The binder covered a patch of a C_GCAxxG_C_C family redox protein where several helices and their adjoining loops come together. That surface offers exposed backbone, tyrosines, a valine and cysteines, with lysines and arginines along the edge. The structures and binding effects described here were all computed, and none was measured in a lab.

Target sequence: MKDRALNNYKNGCNCAQAILKTFSQQLEIDDETAMKLASGLGVGMYSGETCGAVSAAFIALGLKYGGSDKGKAKEVFKRVKEYENLFKEKNISMNCKELKSVHKRDCRELVQDSAGILEELL

Starting binder, an 81-residue minibinder: NWLVGLAEDAENPNQALEAAIVIIDETRRALREGTYDARADREAVEAGLRALDRFFSPEDGDELADELRRQLRDVLRQLPQ

Structure prediction before any mutation:
């Protein structure tokens, strides 16, 4: 899945779209819906805030584990914290500006790292 | 400089356009607010121009890329030496 996410990033996707499109079939949403949902999340929501690869991953976790049922919030919280721990272990931060300026992380690497974590958690 | 990284990481035409748009928006805001860093912001604008040139030649006649180049050059002229 890391290679598929990187390929999507190279071929017309922003970093968030690359993640959500890569997992769209497993999450039972079509590619167009995945592209639309993630469109506004690129470039840290176009403001250098939360990394798009991270925010798209949270959408994916919500699609898999979320819902309005009682107890779904607890399950989603658990999965988001597992993701956060794994992502921060490699990248320290989830903030676009910090990742690129302070920690010198490459968006290609961030997309691959996010996909690798999602492969484990979905 | 996160904006330079944004432009350099662009892997397709859409990402180059996004990088240019964000760089223009961020540097114009910094100029309006007096918060710019002339060296860092000049580097970002130049990186944006390079990203556009990687994916759009002048011969392509892409109207959006040409407009974004014009806006990047305009910002570059406003930054102090």
């Amino acid at each position: 899945m890391k290679d598929r996410a990187l390929n999507n990033y190279k071929n017309g996707c922003n970093c968030a779209q690359a993640i959500l499109k890569t997992f769209s079939q497993q999450l039972e949403i079509d590619d167009e819906t995945a592209m639309k949902l993630a469109s506004g999340l690129g470039v840290g929501m176009y403001s250098g805030e939360t990394c798009g690869a991270v925010s798209a991953a949270f959408i994916a976790l919500g699609l898999k584990y979320g819902g309005s049922d009682k107890g779904k919030a607890k399950e989603v919280f658990k999965r988001v914290k597992e993701y956060e721990n794994l992502f921060k272990e490699k990248n320290i931060s989830m903030n676009c500006k910090e990742l690129k300026s302070v920690h010198k992380r490459d968006c290609r690497e961030l997309v691959q790292d996010s996909a690798g974590i999602l492969e484990e958690l979905l | 400089n996160w904006l330079v990284g944004l432009a350099e990481d662009a892997e397709n035409p859409n990402q180059a356009l996004e990088a240019a748009i964000v760089i223009i928006d961020e540097t114009r805001r910094a100029l309006r607010e007096g918060t710019y860093d002339a060296r860092a912001d000049r580097e970002a604008v130049e990186a944006g121009l390079r990203a556009l040139d990687r994916f759009f030649s002048p011969e392509d006649g892409d109207e959006l890329a040409d407009e974004l180049r014009r806006q990047l050059r305009d910002v570059l002229r406003q930054l102090p030496q």

## Variant 1: E11L

The binder's E11, in the loop between its first two helices, lay against target Y9, K10 and R108 and formed a salt bridge with R108. The model said E11L left the interface about as strong as in the starting design.

Leucine kept the same neighbors without the salt bridge, while binder D9 and N12 lost hydrogen bonds to the backbone of target C107 and C13. Nonpolar contact apparently could stand in for the charge. E11 was kept.

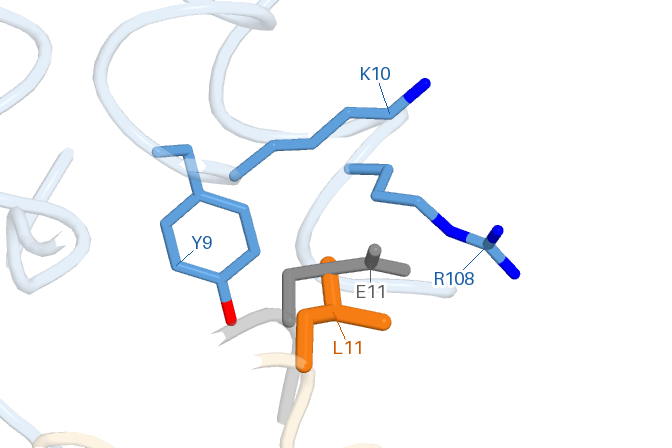
E11L beside target Y9, K10 and R108, with the old side chain gray, the new one orange and target residues blue. Dashes in these pictures mark polar contacts in a single prediction; only those that persist from model to model count as bonds in the text.

## Variant 2: W2E

W2, in the binder's first helix, rested on target V43, G48, C96 and K97. Relative to the starting design, W2E was likely detrimental to binding, according to the prediction.

The variant could not be placed reliably. A charged glutamate is probably a poor substitute for a broad ring covering largely nonpolar surface, even with a lysine nearby.

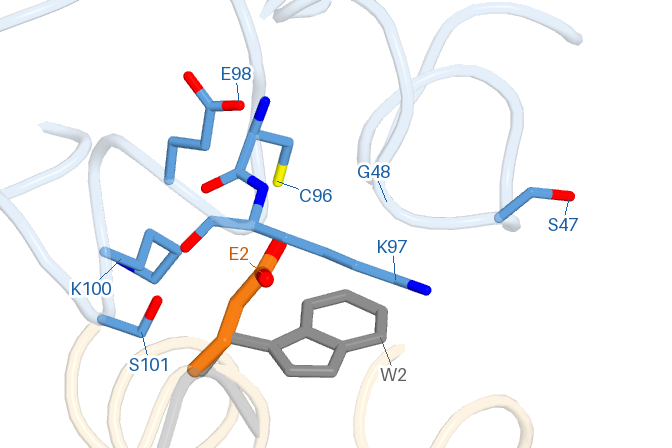
W2E, overlaid on the earlier design's pose, near target G48, C96 and K97.

## Variant 3: G5W

G5, also in the first helix, only grazed target K100. With G5W in place, the target was predicted to be engaged about as well as before.

The pose was uncertain, so there was no telling whether the ring found a partner. Glycine stayed.

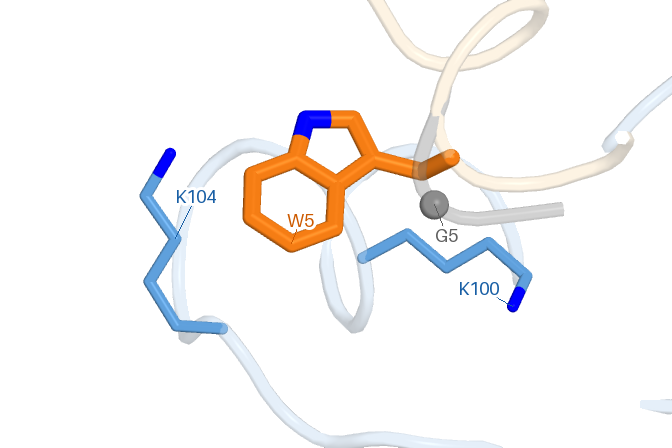
G5W near target K100 and K104.

## Variant 4: N14L

The binder's N14, early in its second helix, made only glancing contact with target G12. If N14L were engineered in, the model expected the target to find the binder a tighter partner.

Leucine settled against target C13 and the target's own N14. Binder Q15 gained a hydrogen bond to target Y9, and binder E18 came against target N14 and V43, though binder D9 lost its bond to the C107 backbone. Leucine favors helices and may also have filled this spot better. This became the best design so far.

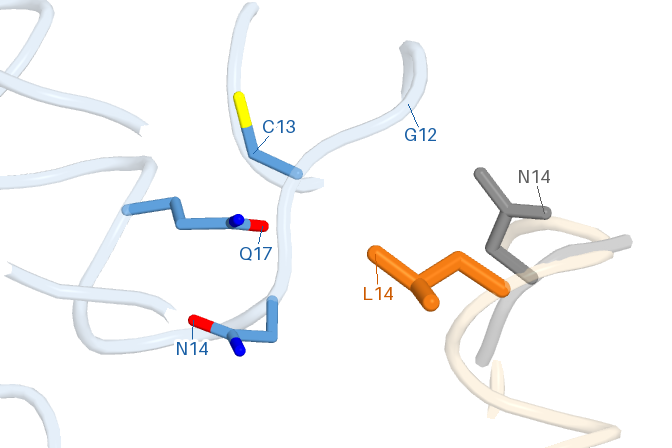
N14L among target G12, C13, N14 and Q17.

## Variant 5: E11D/N12E/Q15R

Binder E11 paired with target R108, while N12 in the loop and Q15 in the second helix both hydrogen-bonded to the backbone of target Y9 and C13. For E11D/N12E/Q15R, predicted affinity fell far below that of the best design so far.

No trustworthy pose emerged. Disrupting the backbone bonds was a plausible cause, but the three replacements could not be separated here.

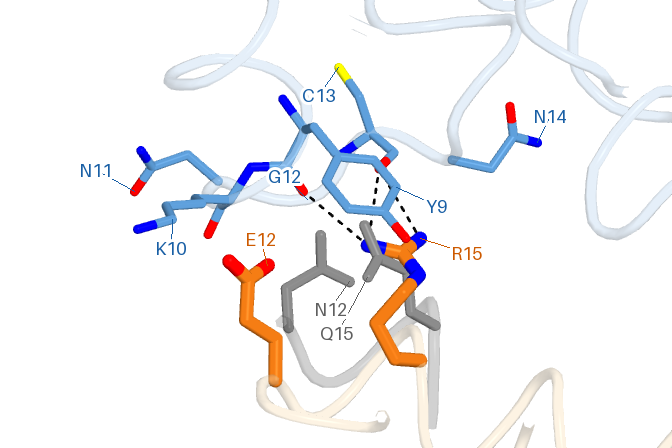
Q15R and N12E beside the target stretch from Y9 to N14.

## Variant 6: D9N

D9, in the binder's first helix, formed a salt bridge with target K100 but also sat near the like charge of target D106. D9N left predicted binding essentially unchanged.

Asparagine held no lasting contact with the target. Losing an attraction and a repulsion together may have roughly canceled out. D9 was retained.

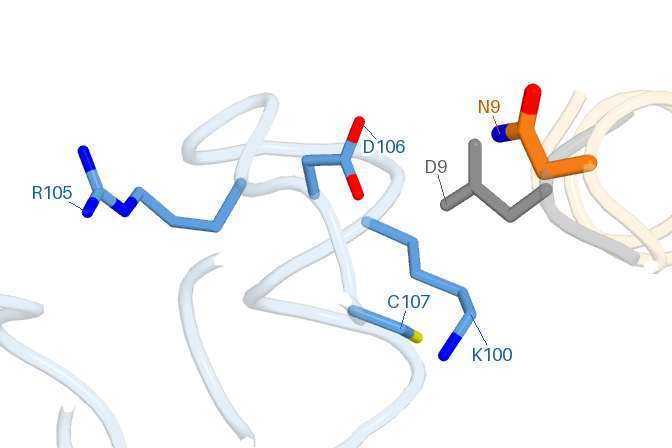
D9N near target K100, R105, D106 and C107.

## Variant 7: E11P

Binder E11 still lay along target Y9 and K10 and paired with R108. The model said E11P weakened the interface severely.

The complex had no dependable pose. Since leucine had been tolerated, the missing charge was an unlikely explanation. Proline restricts the backbone and removes its NH, which may have distorted the loop carrying binder N12.

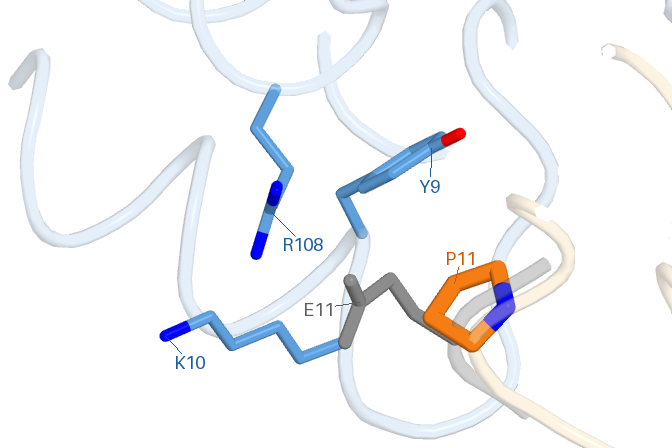
E11P with target Y9, K10 and R108.

## Variant 8: Q15M

Binder Q15 hydrogen-bonded to the backbone of target Y9 and C13, and also lay against and bonded to the Y9 side chain. By the prediction, Q15M was likely to be very detrimental relative to the best design so far.

The model could not settle on a binding position. Methionine is about the size of glutamine but lacks its amide, which suggested that filling the space was not enough without the hydrogen bonds.

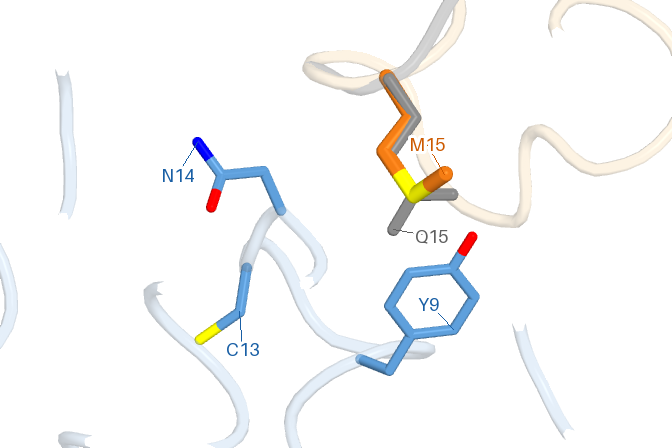
Q15M beside target Y9, C13 and N14.

## Variant 9: L14N/D41Q/G61N

Binder L14 rested on target C13 and N14, whereas D41 in the third helix and G61 in a loop lay off the interface. With L14N/D41Q/G61N in place, the target was predicted to be engaged less well than by the best design so far.

The restored asparagine merely brushed target G12, and the other two positions still made no lasting contact. Binder E18 stopped leaning on target N14, while D9 regained target C107. This largely undid variant 4, making L14N the likeliest cause, although the other replacements may have contributed.

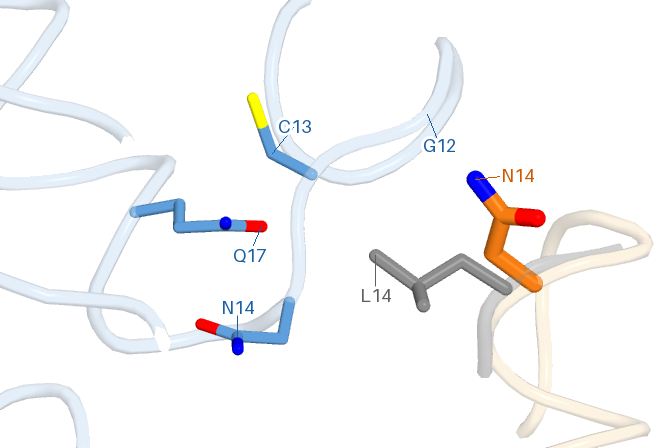
L14N among target G12, C13, N14 and Q17.

## Variant 10: L14Q/Q15T/E18Q

These positions line the binder's second helix: L14 met target C13 and N14, Q15 bonded to Y9 and C13, and E18 bonded to N14 and Y46 and touched V43. If L14Q/Q15T/E18Q were introduced, the target was expected to find the binder a looser partner.

Binder Q14 bonded to target Q17 and the G12 backbone, T15 only touched target N14, and Q18 kept only Y46. Binder D9 gained bonds to target Y9 and C107, while W2 lost V43. The new bonds evidently did not make up for the losses, but no single replacement could be blamed.

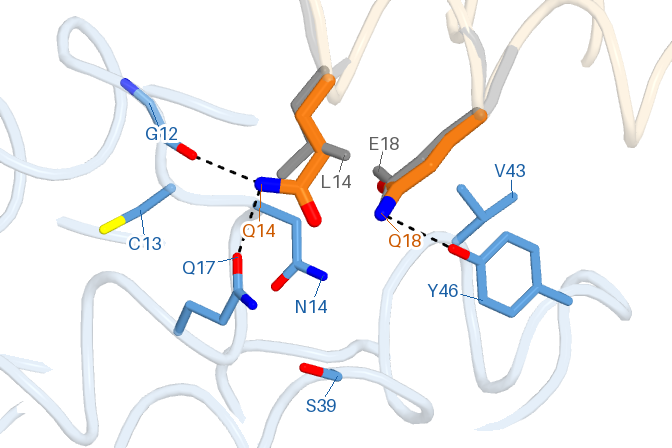
E18Q and L14Q with target G12, N14, Q17, V43 and Y46.

## Variant 11: L14F

Here binder L14, lying on target C13 and N14, was replaced alone. For L14F, computed affinity decreased relative to the best design so far.

The ring skimmed target G12, C13, N14, Q17 and Y46 without seating firmly. Binder E18 again lost its close fit to target N14, although D9 gained contacts with Y9 and C107. The site seemed to reward leucine's shape more than hydrophobic bulk.

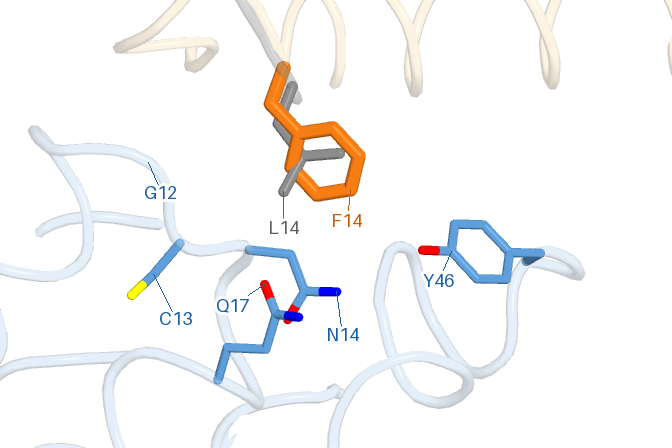
L14F among target G12, C13, N14, Q17 and Y46.

## Variant 12: N12K

The binder's loop residue N12 sat against target G12 and hydrogen-bonded to the backbone of Y9 and C13. N12K greatly weakened predicted binding.

No credible pose was found. A short amide can both donate and accept hydrogen bonds at close range, and a long, charged lysine probably could not reproduce that fit.

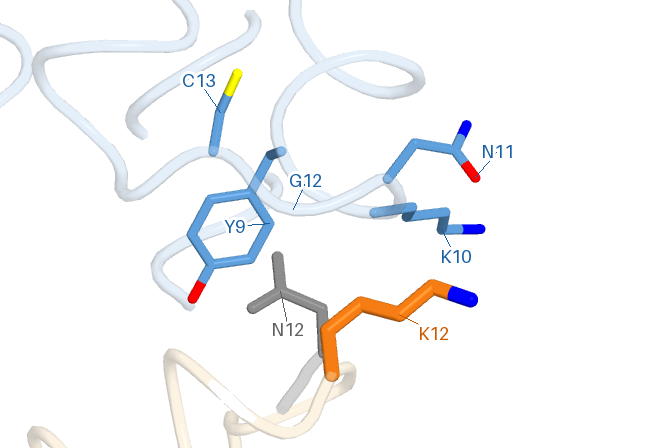
N12K beside the target stretch from Y9 to C13.

## Variant 13: A19V

A19, in the binder's second helix, had no consistent contact with the target. The model said A19V strengthened the interface.

Valine only just reached target V43. Elsewhere, binder L6 gained target C96 and K100, and D9 gained a backbone hydrogen bond with Y9, while L14 lost target N14 and E18 lost V43. The extra bulk may have adjusted how the helices sat on the target. A19V joined N14L in the best design so far.

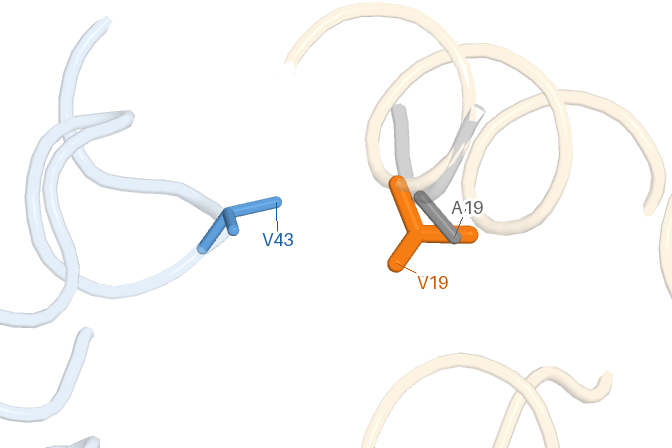
A19V near target V43.

## Variant 14: D66E

D66 lay in the binder's fourth helix, away from the interface. D66E was predicted to be neutral relative to the best design so far.

Glutamate kept the charge and did not reach the target either, so little change was unsurprising. It was not carried forward.

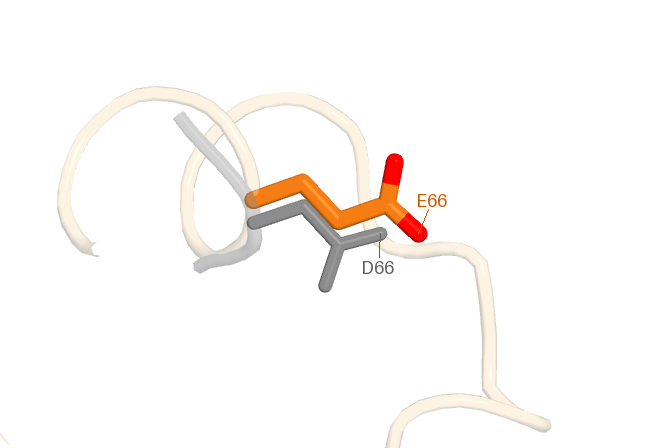
D66E, with no target residue close enough to draw.

## Variant 15: Q15D

Binder Q15 still bonded to the backbone of target Y9 and C13 and to the Y9 side chain. With Q15D in place, the modelled engagement was far worse than for the best design so far.

Aspartate kept its contact and hydrogen bond with the Y9 side chain but lost the backbone bonds. Binder D9 also lost its links to target Y9 and R108, and L14 left C13. Aspartate is shorter and cannot donate to a backbone carbonyl. Taken with methionine, this pointed to a need for glutamine's amide.

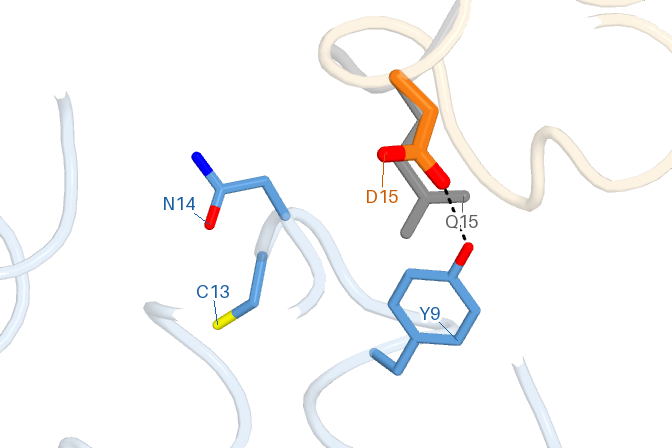
Q15D beside target Y9, C13 and N14.

## Variant 16: I24V/F56L/D60Q

Binder I24, in the second helix, and the loop residues F56 and D60 had no lasting target contacts. If I24V/F56L/D60Q were built in, the model expected the target to find the binder a tighter partner.

The new side chains also stayed off the target, so the contacts did not explain the gain. An effect on the binder's own fold was possible, and none of the three could be credited alone. All were carried into the best design so far.

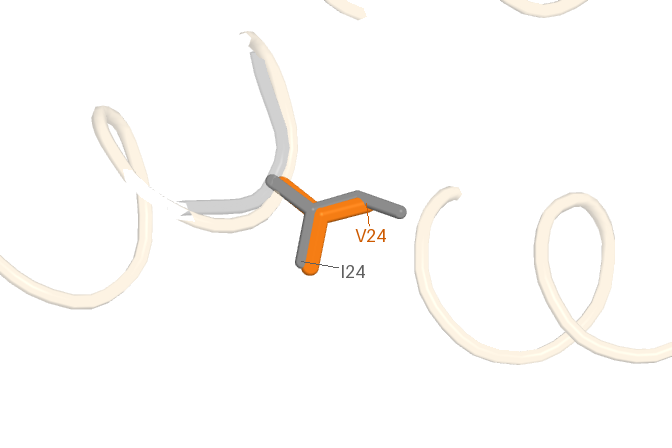
I24V, with no target residue near enough to show.

## Variant 17: D9S

By now binder D9 formed salt bridges with target K100 and R108 and hydrogen bonds involving the backbone at Y9 and C107, while still sitting near D106. For D9S, predicted affinity dropped below that of the best design so far.

Serine kept the Y9 bond, touched C107 and hydrogen-bonded to K100, but lost the salt bridges and the C107 backbone bond. D9N had been neutral when D9 was doing less, so the difference could reflect either the changed surroundings or serine's shorter reach.

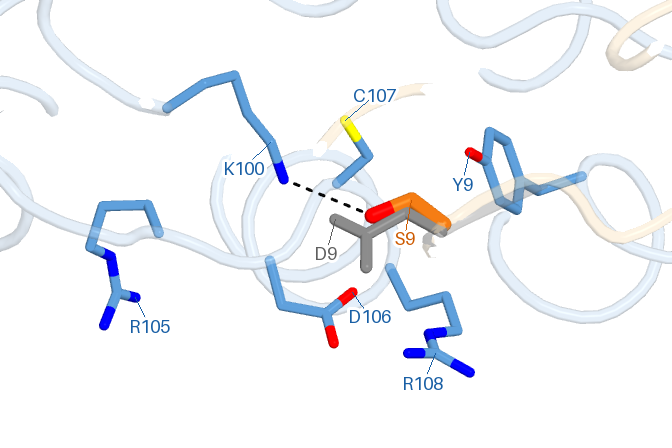
D9S among target Y9, K100, D106, C107 and R108.

## Variant 18: E11K/L14R/E18Q

Binder E11 paired with target R108, L14 rested on C13, and E18 bonded to N14 and Y46. E11K/L14R/E18Q sharply weakened predicted binding.

Binder K11 put a positive charge beside target R108, and D9 lost its links to R108 and Y9. Binder R14 bonded to target Q17 and the G12 backbone, and Q18 kept its hydrogen bonds but fitted less closely to target N14. Charge repulsion was a reasonable suspect, though it was not isolated.

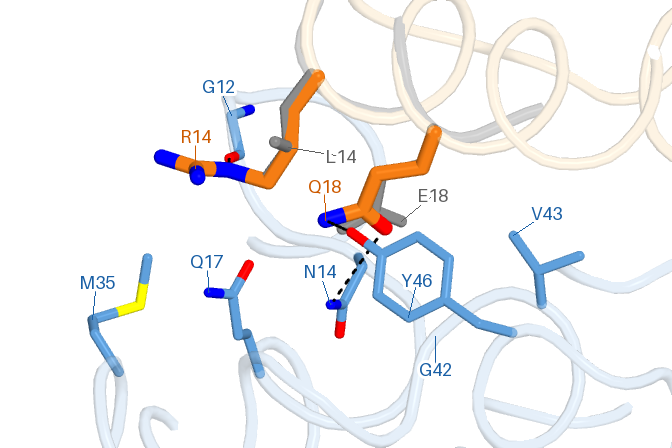
E18Q and L14R with target G12, N14, Q17 and Y46.

## Variant 19: E18Q

Binder E18, which lay against and hydrogen-bonded to target N14 and Y46, was now replaced alone. The model said E18Q weakened the interface relative to the best design so far.

Glutamine held on to target Y46 but lost N14. A carboxylate probably accepts hydrogen bonds from this pair more strongly than an amide does. E18Q may therefore have contributed to the declines in variants 10 and 18.

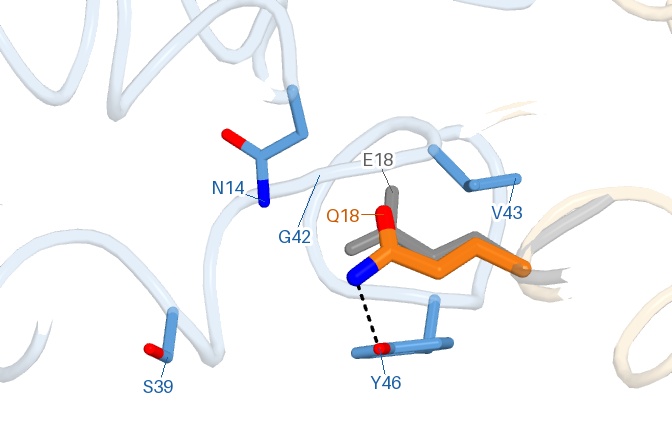
E18Q near target N14, V43 and Y46.

## The overall best design

The best design was variant 16, carrying N14L/A19V/I24V/F56L/D60Q. It was predicted to bind far better than the starting design, and its interface was modelled with confidence.

Final sequence: NWLVGLAEDAENPLQALEVAIVIVDETRRALREGTYDARADREAVEAGLRALDRFLSPEQGDELADELRRQLRDVLRQLPQ

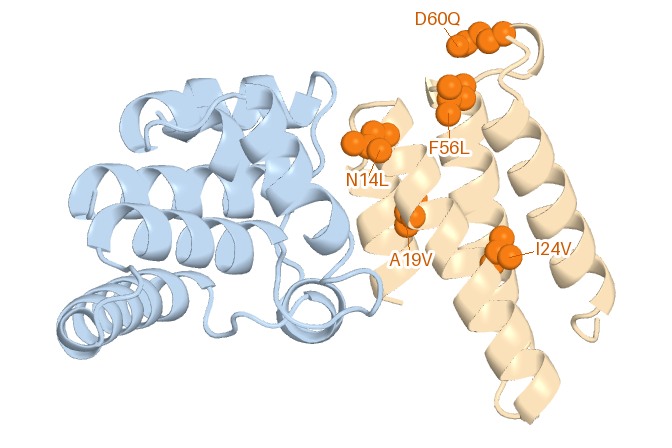
The whole final complex, with the target pale blue, the binder pale orange and the side chains that differ from the start as orange spheres.

## What this target wants from a binder

The predictions favored short, neutral amides bonding to the backbone of target Y9 and C13: asparagine at binder position 12 and glutamine at 15. They also favored tryptophan at 2, covering target V43, G48, C96 and K97, and leucine at 14 against C13. Valine at 19 helped near target V43, where binder L6 and V22 also sat, though those two were never varied.

Acidic residues suited position 18, facing target N14 and Y46, and position 9, between K100 and R108, although asparagine was tolerated at 9 in an earlier design. Position 11 accepted glutamate or leucine.

The predictions argued against replacing the amides at 12 and 15, and against glutamate at 2, serine at 9, proline at 11, asparagine or phenylalanine at 14, and glutamine at 18. Less certainly, they also disfavored a positive charge beside target R108.